Designing a minibinder against an Enterobacterales phage protein

Target, a phage protein or possibly one domain of it: MANDEIKNKLVSVLASQQAQGKTPEQAVEHILQALGGRAGDVSRISVLTSTLIADVLYTVYQDAITHQQIAVILRQLCYPARDIAVASHAIYPKLTVQEIGQLLQSPEIYPTIDRAALLDALTYANFSKAESEQAADVLGV

Starting binder, 93 residues: GRRRRRRRRGLRLVRELRELLARGEPVDEVMDELFEEFVELLRDPRNYAPAEEILRILERVVRSSPGASRSAYEFVYQLAILYRLYRLEEEAA

Computed backbone of the complex, before any changes:
Amino acid sequence: MANDEIKNKLVSVLASQQAQGKTPEQAVEHILQALGGRAGDVSRISVLTSTLIADVLYTVYQDAITHQQIAVILRQLCYPARDIAVASHAIYPKLTVQEIGQLLQSPEIYPTIDRAALLDALTYANFSKAESEQAADVLGV
Amino acid sequence: GRRRRRRRRGLRLVRELRELLARGEPVDEVMDELFEEFVELLRDPRNYAPAEEILRILERVVRSSPGASRSAYEFVYQLAILYRLYRLEEEAA
Repeated sequence: MANDEIKNKLVSVLASQQAQGKTPEQAVEHILQALGGRAGDVSRISVLTSTLIADVLYTVYQDAITHQQIAVILRQLCYPARDIAVASHAIYPKLTVQEIGQLLQSPEIYPTIDRAALLDALTYANFSKAESEQAADVLGV
Repeated sequence: GRRRRRRRRGLRLVRELRELLARGEPVDEVMDELFEEFVELLRDPRNYAPAEEILRILERVVRSSPGASRSAYEFVYQLAILYRLYRLEEEAA
């Protein structure tokens, strides 16, 4: 598919940045500046889904990147909570609904997320409504 | 390859996009074919200058079309992203 070529080039460029000792954040900033856009422009590009960006970061940095770092980078690229939740669950399937909810609440992500937005994000990430409600209750949202 | 072949390929891409915009057709599958043709152009770094020129022309065509769809803008933007990623890869080599 045409999207595979964009993924392959993103992996190749990011891997080159990693080989130069760049952090994931530095590597993403390098790519962003070369694309001539601002962070908000990336999340509006339909082919650059949150899951694609997360997949590329994980593919290149492996053990050197955490799911929290990926989520913060996605936030800096202006992806909404639902897209961060989807990407986190897709790349890290062992994360629980509570762990993803807590992640979304993080100071660097969406610290003021309200209950409706949290439930939307968690159910969009394929958790049941019951699980999502329970997670929101536990997290005090 | 030859300068004429590179220009002929570029002119086809512009013509195809212009025709799609003029007909107002749904474009997804045709856009995949055009995308792959642009990828093929970019496999040779000698085509980067003509590829950039093609992108400028495509951007003007879309911008000047009163009925241009969101998918047409997104298509040209995807080609621009791809071009810049190829340039970044080449600069790192």

The site is mostly helical. Target I6, L10, V13, I31, A34 and L35 form a hydrophobic surface, bordered by polar E5, K9 and S12 and by a loop carrying I45, S46 and V47. The binder lays helix 4 across it, while helix 2 meets the target's N-terminus.

All structures and outcomes here are computed, and none has been measured. Each variant makes replacements in the binder and is compared with the incumbent, the best design so far.

Variant 1. As long as E36V/L85H/L88T/A92R is included, the binder is predicted to underperform the starting design by far. The variant cannot be placed reliably, so its contacts are unknown. Originally, L85 lies against target K9 and L10, and L88 against V13, H30, I31 and A34. Making both leucines polar plausibly costs hydrophobic burial.

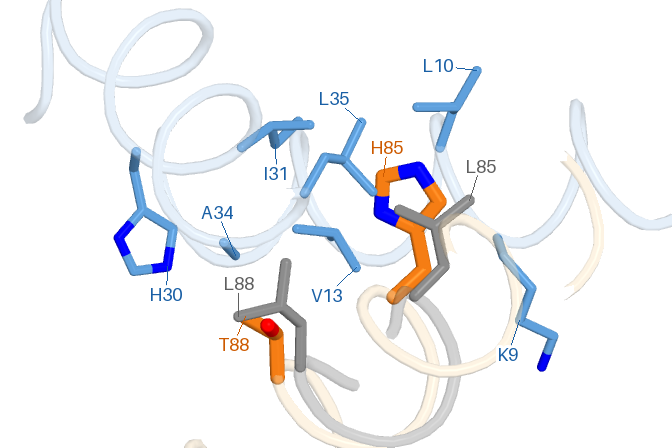
L85H/L88T, laid onto the earlier pose near target K9, L10, V13 and I31, with old side chains gray, new ones orange and target residues blue. Only one of the repeated predictions is pictured each time, with dashes for its possible hydrogen bonds; a bond that most other predictions lack is treated as absent in the text.

Variant 2. Following E74S/Y77V/I81M/E89Q, the modelled complex shows impaired binding. S74 loses the hydrogen bond to target S46, V77 only grazes I45, and M81 trades L35 and I45 for I6, V47 and L48. Neutral Q89 hydrogen-bonds to target K9 but gives up the salt bridge. These losses may outweigh small gains elsewhere.

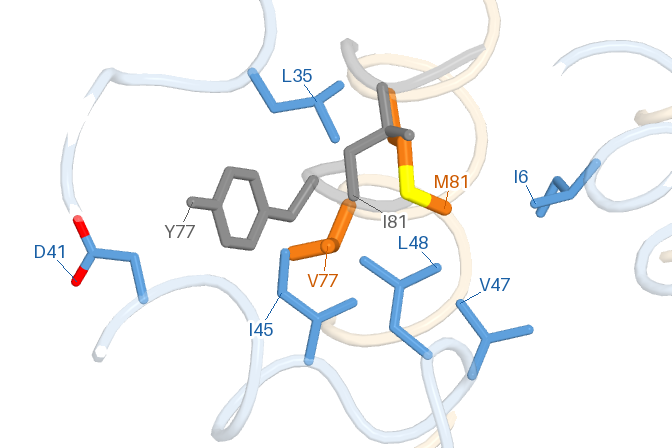
I81M/Y77V near target I6, L35, I45 and V47.

Variant 3. The model says E89D/A92L strengthens the interface. D89 keeps the salt bridge to target K9 and the hydrogen bond to S12, and now touches V13. Where alanine hardly reached target S16, L92 rests against V13, S16 and Q17, probably burying more surface. This variant becomes the incumbent.

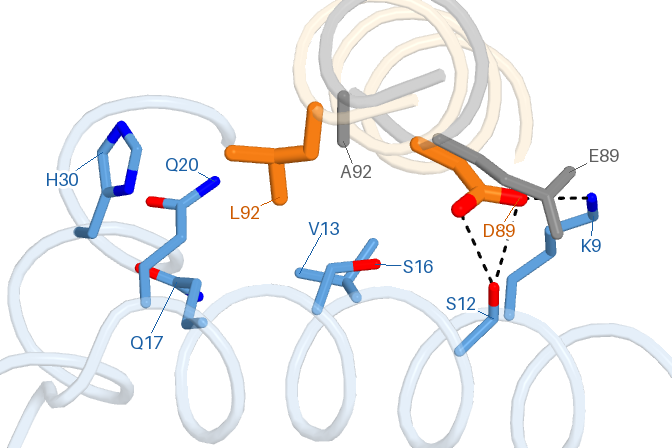
E89D/A92L near target K9, S12, V13, S16 and Q17.

Variant 4. With A80E/R84K included, the binder is expected to outbind the incumbent. K84 stays against target L35, as arginine did, and adds a hydrogen bond to its backbone, a plausible source of the gain. Position 80 has no lasting contact before or after, so contacts cannot explain any part it plays. Both replacements are carried forward.

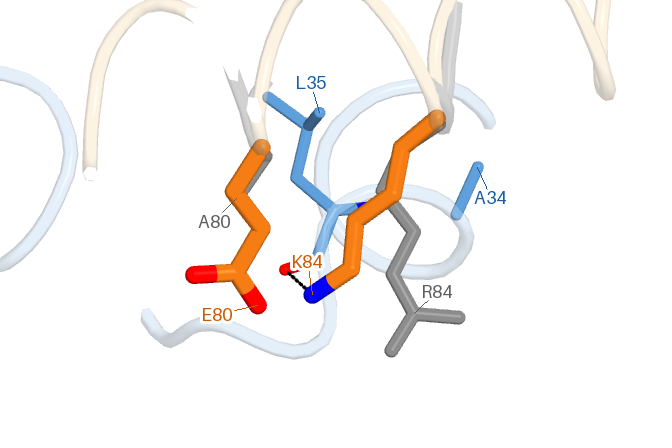
R84K/A80E near target A34 and L35.

Variant 5. Following E36R/Y48F, predicted binding is essentially unchanged. Neither position holds the target steadily in the incumbent. Afterwards, R36 in helix 2 just brushes target M1, and F48 in helix 3 remains out of contact. The incumbent stays.

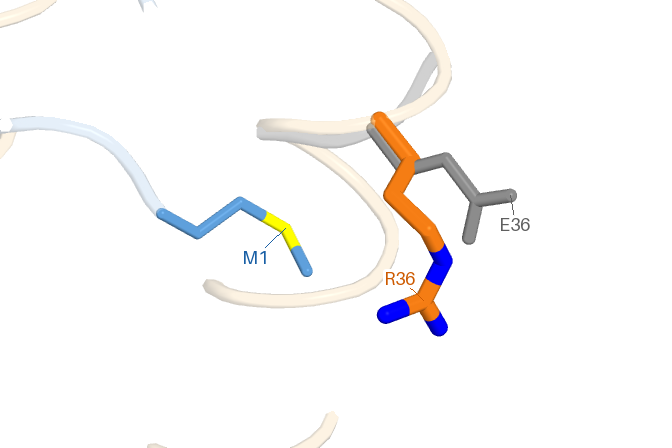
E36R near target M1.

Variant 6. The model says D89F/L92F greatly weakens the interface. F89 touches target K9, L10 and V13, but cannot form aspartate's salt bridge to K9 or hydrogen bond to S12. F92 exchanges target Q17 for H30. Leaving those polar target groups without their partner is a likely cost.

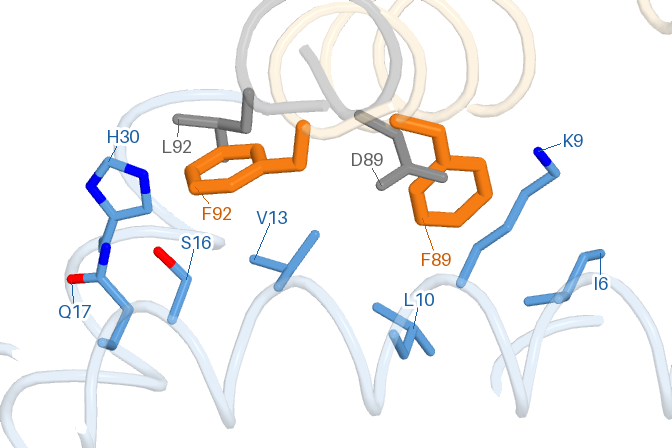
L92F/D89F near target K9, V13, S16 and H30, with the old binder laid onto the new pose.

Variant 7. As long as R43H/Q78L/I81F/Y86K is included, the binder is predicted to fall far below the incumbent, and no trustworthy arrangement emerges. Previously, R43 skims target E5, Q78 meets V47, I81 meets I45, and Y86 hydrogen-bonds to E5 beside K9. A ring at 81 may crowd the interface, and K86 may repel target K9.

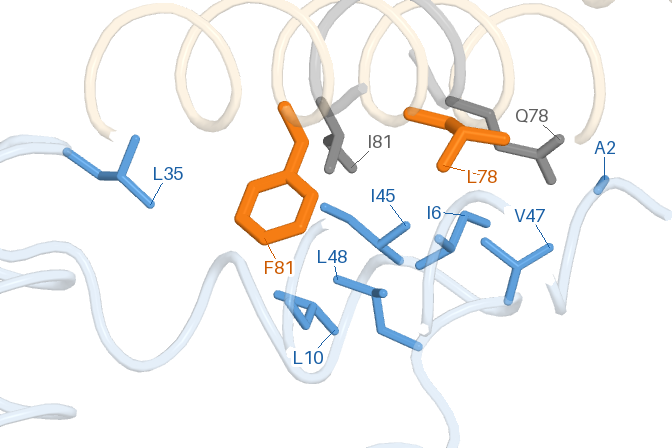
I81F/Q78L near target I6, L35, I45 and V47.

Variant 8. Following L85Y/Y86F/L88M/L92H, computed binding is severely impaired, and the binder's position is uncertain. The replaced leucines cover a strip of the target from K9, L10 and L35 through V13 and I31 to Q17. Differently shaped, partly polar side chains probably fit it poorly, and F86 lacks the hydroxyl that bonded to target E5.

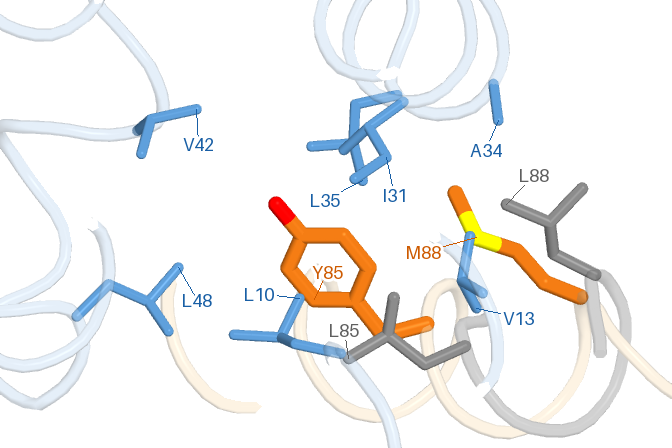
L85Y/L88M near target L10, V13, I31 and L35.

Variant 9. The model says E36R/Y86S leaves the interface about as strong as before. Serine gives up tyrosine's hydrogen bond and packing with target E5 and only skims K9. L82 also loses target I6, while R36 makes no lasting contact. The tyrosine therefore seems dispensable despite its contacts. The incumbent stays.

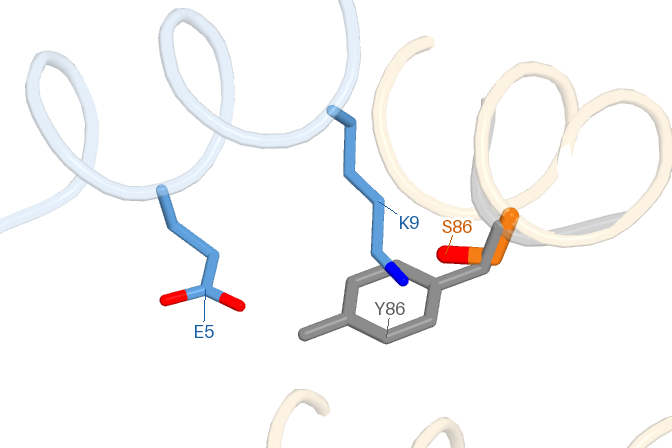
Y86S near target E5 and K9.

Variant 10. With I81P/Y86R included, the binder is expected to trail the incumbent by far, and it has no dependable placement. Proline removes the isoleucine that touches target I45 and, lacking a backbone NH, probably distorts helix 4. Arginine may also put an unwelcome positive charge beside target K9.

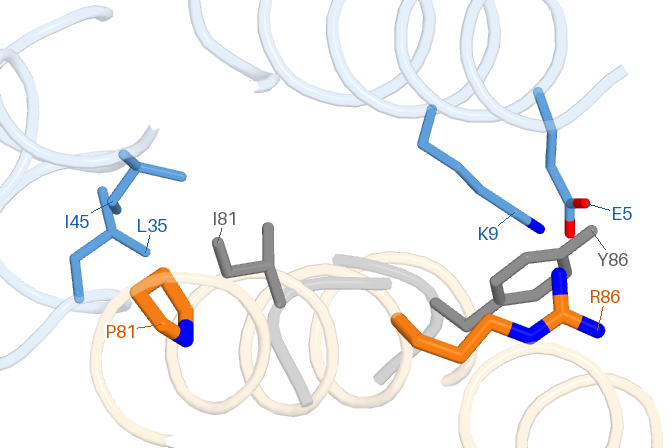
Y86R/I81P near target E5, K9, L35 and I45.

Variant 11. Following F35A/L85F, the modelled complex shows greatly impaired binding. A35 keeps target A2 but loses M1. F85 leaves target K9 and reaches I6, I31 and L48, while K84 loses its backbone hydrogen bond and L92 loses target V13 and S16. The ring may wedge helix 4 away, although the smaller residue at 35 could also matter.

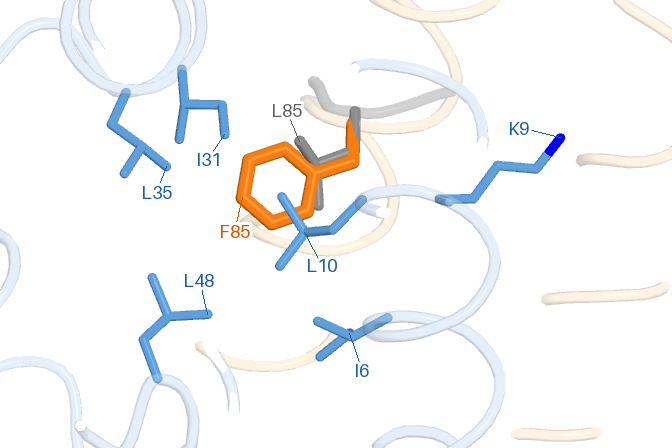
L85F near target I6, L10, I31, L35 and L48.

Variant 12. The model says E74R/L92F leaves interface strength roughly intact, so the incumbent stays. R74 hydrogen-bonds to the backbone of target S46, and F92 keeps leucine's partners, V13, S16 and Q17. Y77 shifts along the target loop, I81 loses I45, and L88 loses I31. Since F92 is tolerated here, D89F is the likelier liability in variant 6.

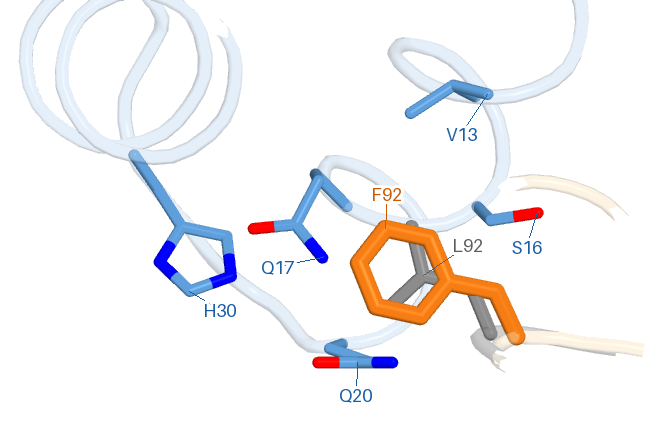
L92F near target V13, S16 and Q17.

Variant 13. As long as L82I/K84R/Y86W/L88P is included, the binder is predicted to underperform the incumbent badly. The binder shifts on the target, and both I82 and P88 disengage. R84 hydrogen-bonds to the backbones of target A34 and L35, and W86 lies against E5, I6 and K9. These contacts apparently cannot offset the lost leucine packing and a proline in the helix.

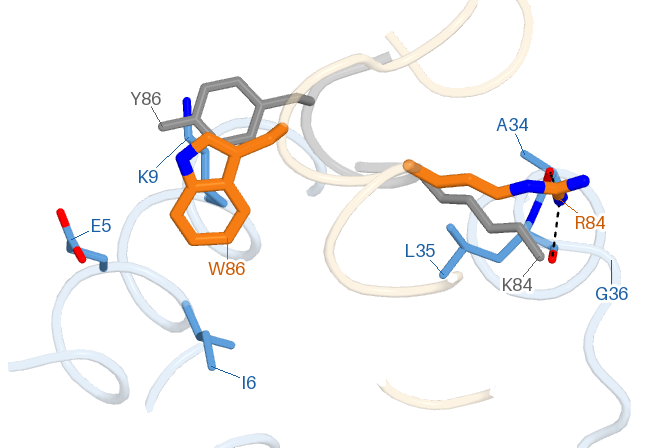
Y86W/K84R near target E5, I6, K9, A34 and L35.

Variant 14. Following F35Y/E74F/L88E/L92F, predicted binding is much impaired. Y35 hydrogen-bonds to the backbone of target A2, and F74 meets S46 and V47. E88 hydrogen-bonds to target H30 but loses I31, while F92 touches only H30. A carboxylate beside hydrophobic target V13 and A34 is probably costly, since it must shed water to sit there.

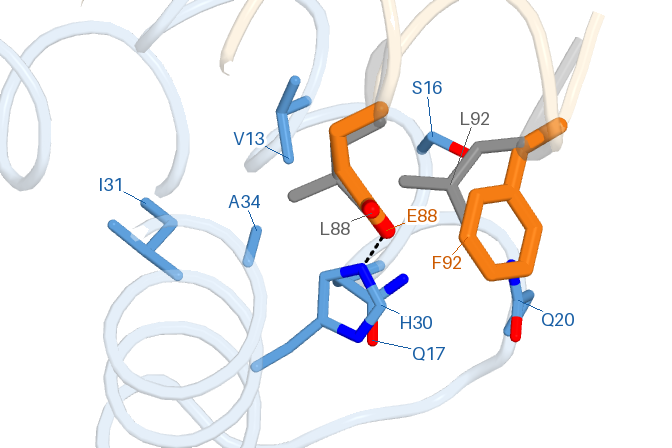
L88E/L92F near target V13, H30, I31 and A34.

Variant 15. The model says I81F/L92Y weakens the interface sharply. Both rings gain contacts: F81 adds target I6, L10, L35 and L48, and Y92 hydrogen-bonds to Q17 and H30. Meanwhile, L85 loses target L35 and F35 loses M1. Crowding is possible, but the contacts do not readily explain so large a drop.

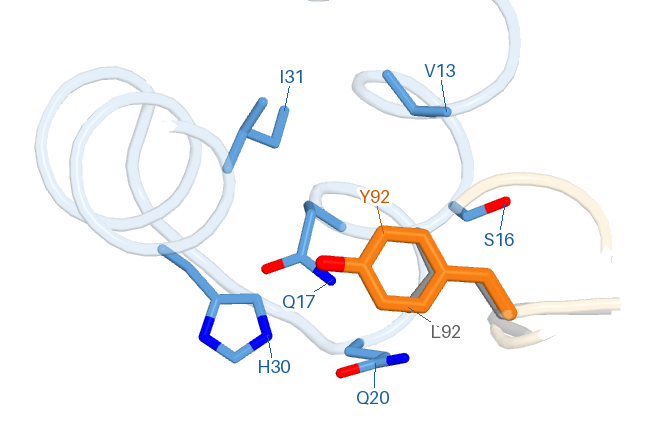
L92Y near target V13, S16, Q17 and H30.

Variant 16. With Y86S/D89E included, the binder is expected to track the incumbent closely and does not displace it. S86 again only grazes target K9, while E89 preserves the K9 salt bridge and S12 hydrogen bond. Either acid seems to serve, which suggests that A92L supplies most of the gain in variant 3.

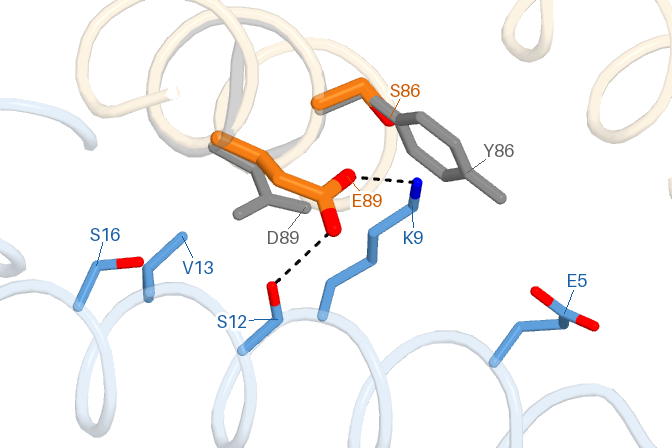
D89E/Y86S near target E5, K9, S12 and V13.

Variant 17. Following L58V/Y77E/L82F/Y86S, the modelled complex shows improved binding. E77 keeps target I45 and adds hydrogen bonds to S46, including its backbone. F82 extends leucine's coverage of target E5 and I6 to K9, which S86 largely vacates, and Q78 and I81 gain I6. V58 stays out of contact. Since Y86S appears neutral earlier, positions 77 and 82 are the likeliest contributors. All four replacements enter the incumbent.

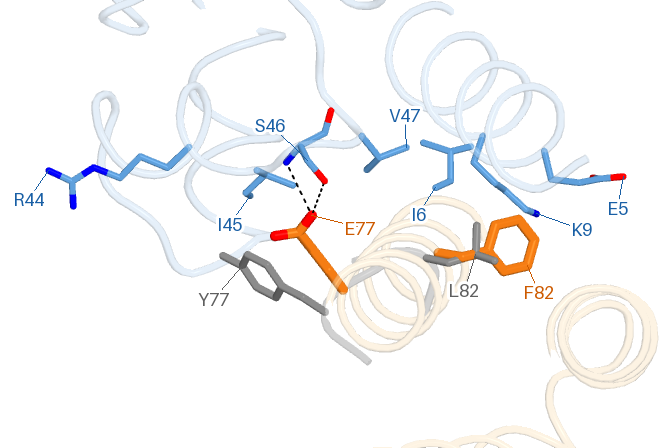
L82F/Y77E near target E5, I6, K9, I45 and S46.

Variant 18. The model says F35M/V39F/E74S/L85T greatly weakens the interface. M35 loses target E5, while F39 adds A2 and S74 hydrogen-bonds to S46. Short, polar T85 hardly reaches target K9, L10 and L35, where leucine sat firmly. An underfilled hydrophobic centre is a plausible cause, though no variant isolates it.

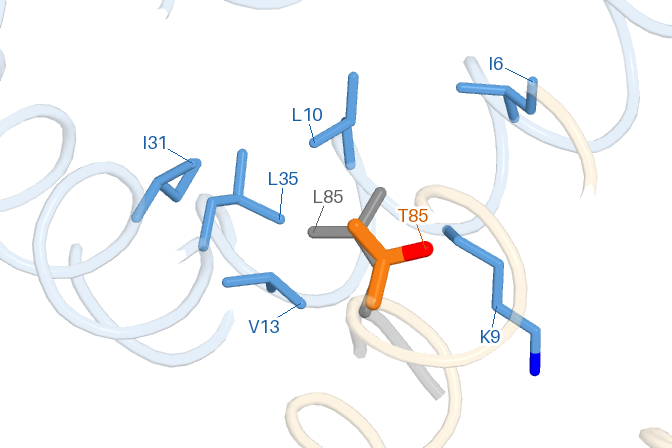
L85T near target K9, L10, V13 and L35.

The best design overall is variant 17, which carries L58V/Y77E/A80E/L82F/R84K/Y86S/E89D/A92L. Its interface is modelled with confidence, and it is predicted to bind far better than the starting design.

Final binder: GRRRRRRRRGLRLVRELRELLARGEPVDEVMDELFEEFVELLRDPRNYAPAEEILRIVERVVRSSPGASRSAYEFVEQLEIFYKLSRLDEELA

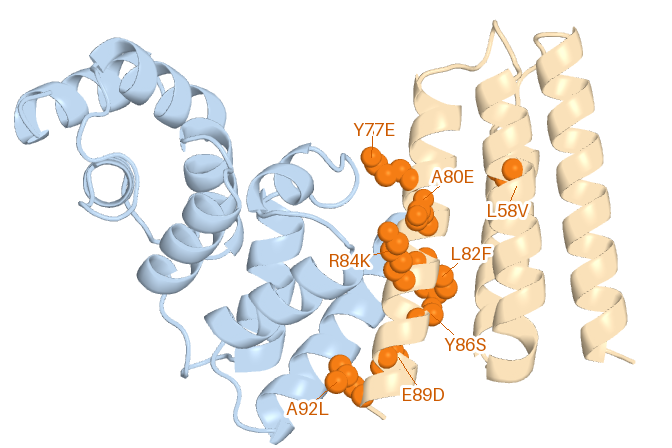
The final complex, with the target pale blue, the binder pale orange and side chains that differ from the start as orange spheres.

For this target, the predictions favor an aliphatic centre on binder helix 4: I81 against target I6, L35 and I45, L85 against K9, L10 and L35, and L88 against V13, I31 and A34. Every variant altering these positions fares worse, although always alongside other replacements. The favored design extends this surface with F82 over target E5, I6 and K9, and L92 over V13, S16 and Q17. It also retains F35 and V39 of helix 2 near the target's N-terminus.

Around the rim, the predictions favor polar side chains with specific partners: an acid at 89 for target K9 and S12, glutamate at 77 for S46, and lysine at 84 for the L35 backbone. Serine suffices at 86, and positions 36 and 48 appear tolerant. They disfavor rings at 81 or 85, polar residues at 85 or 88, loss of the charge at 89, and proline within helix 4. Extra contacts alone do not ensure better predicted binding, especially when neighboring residues lose theirs.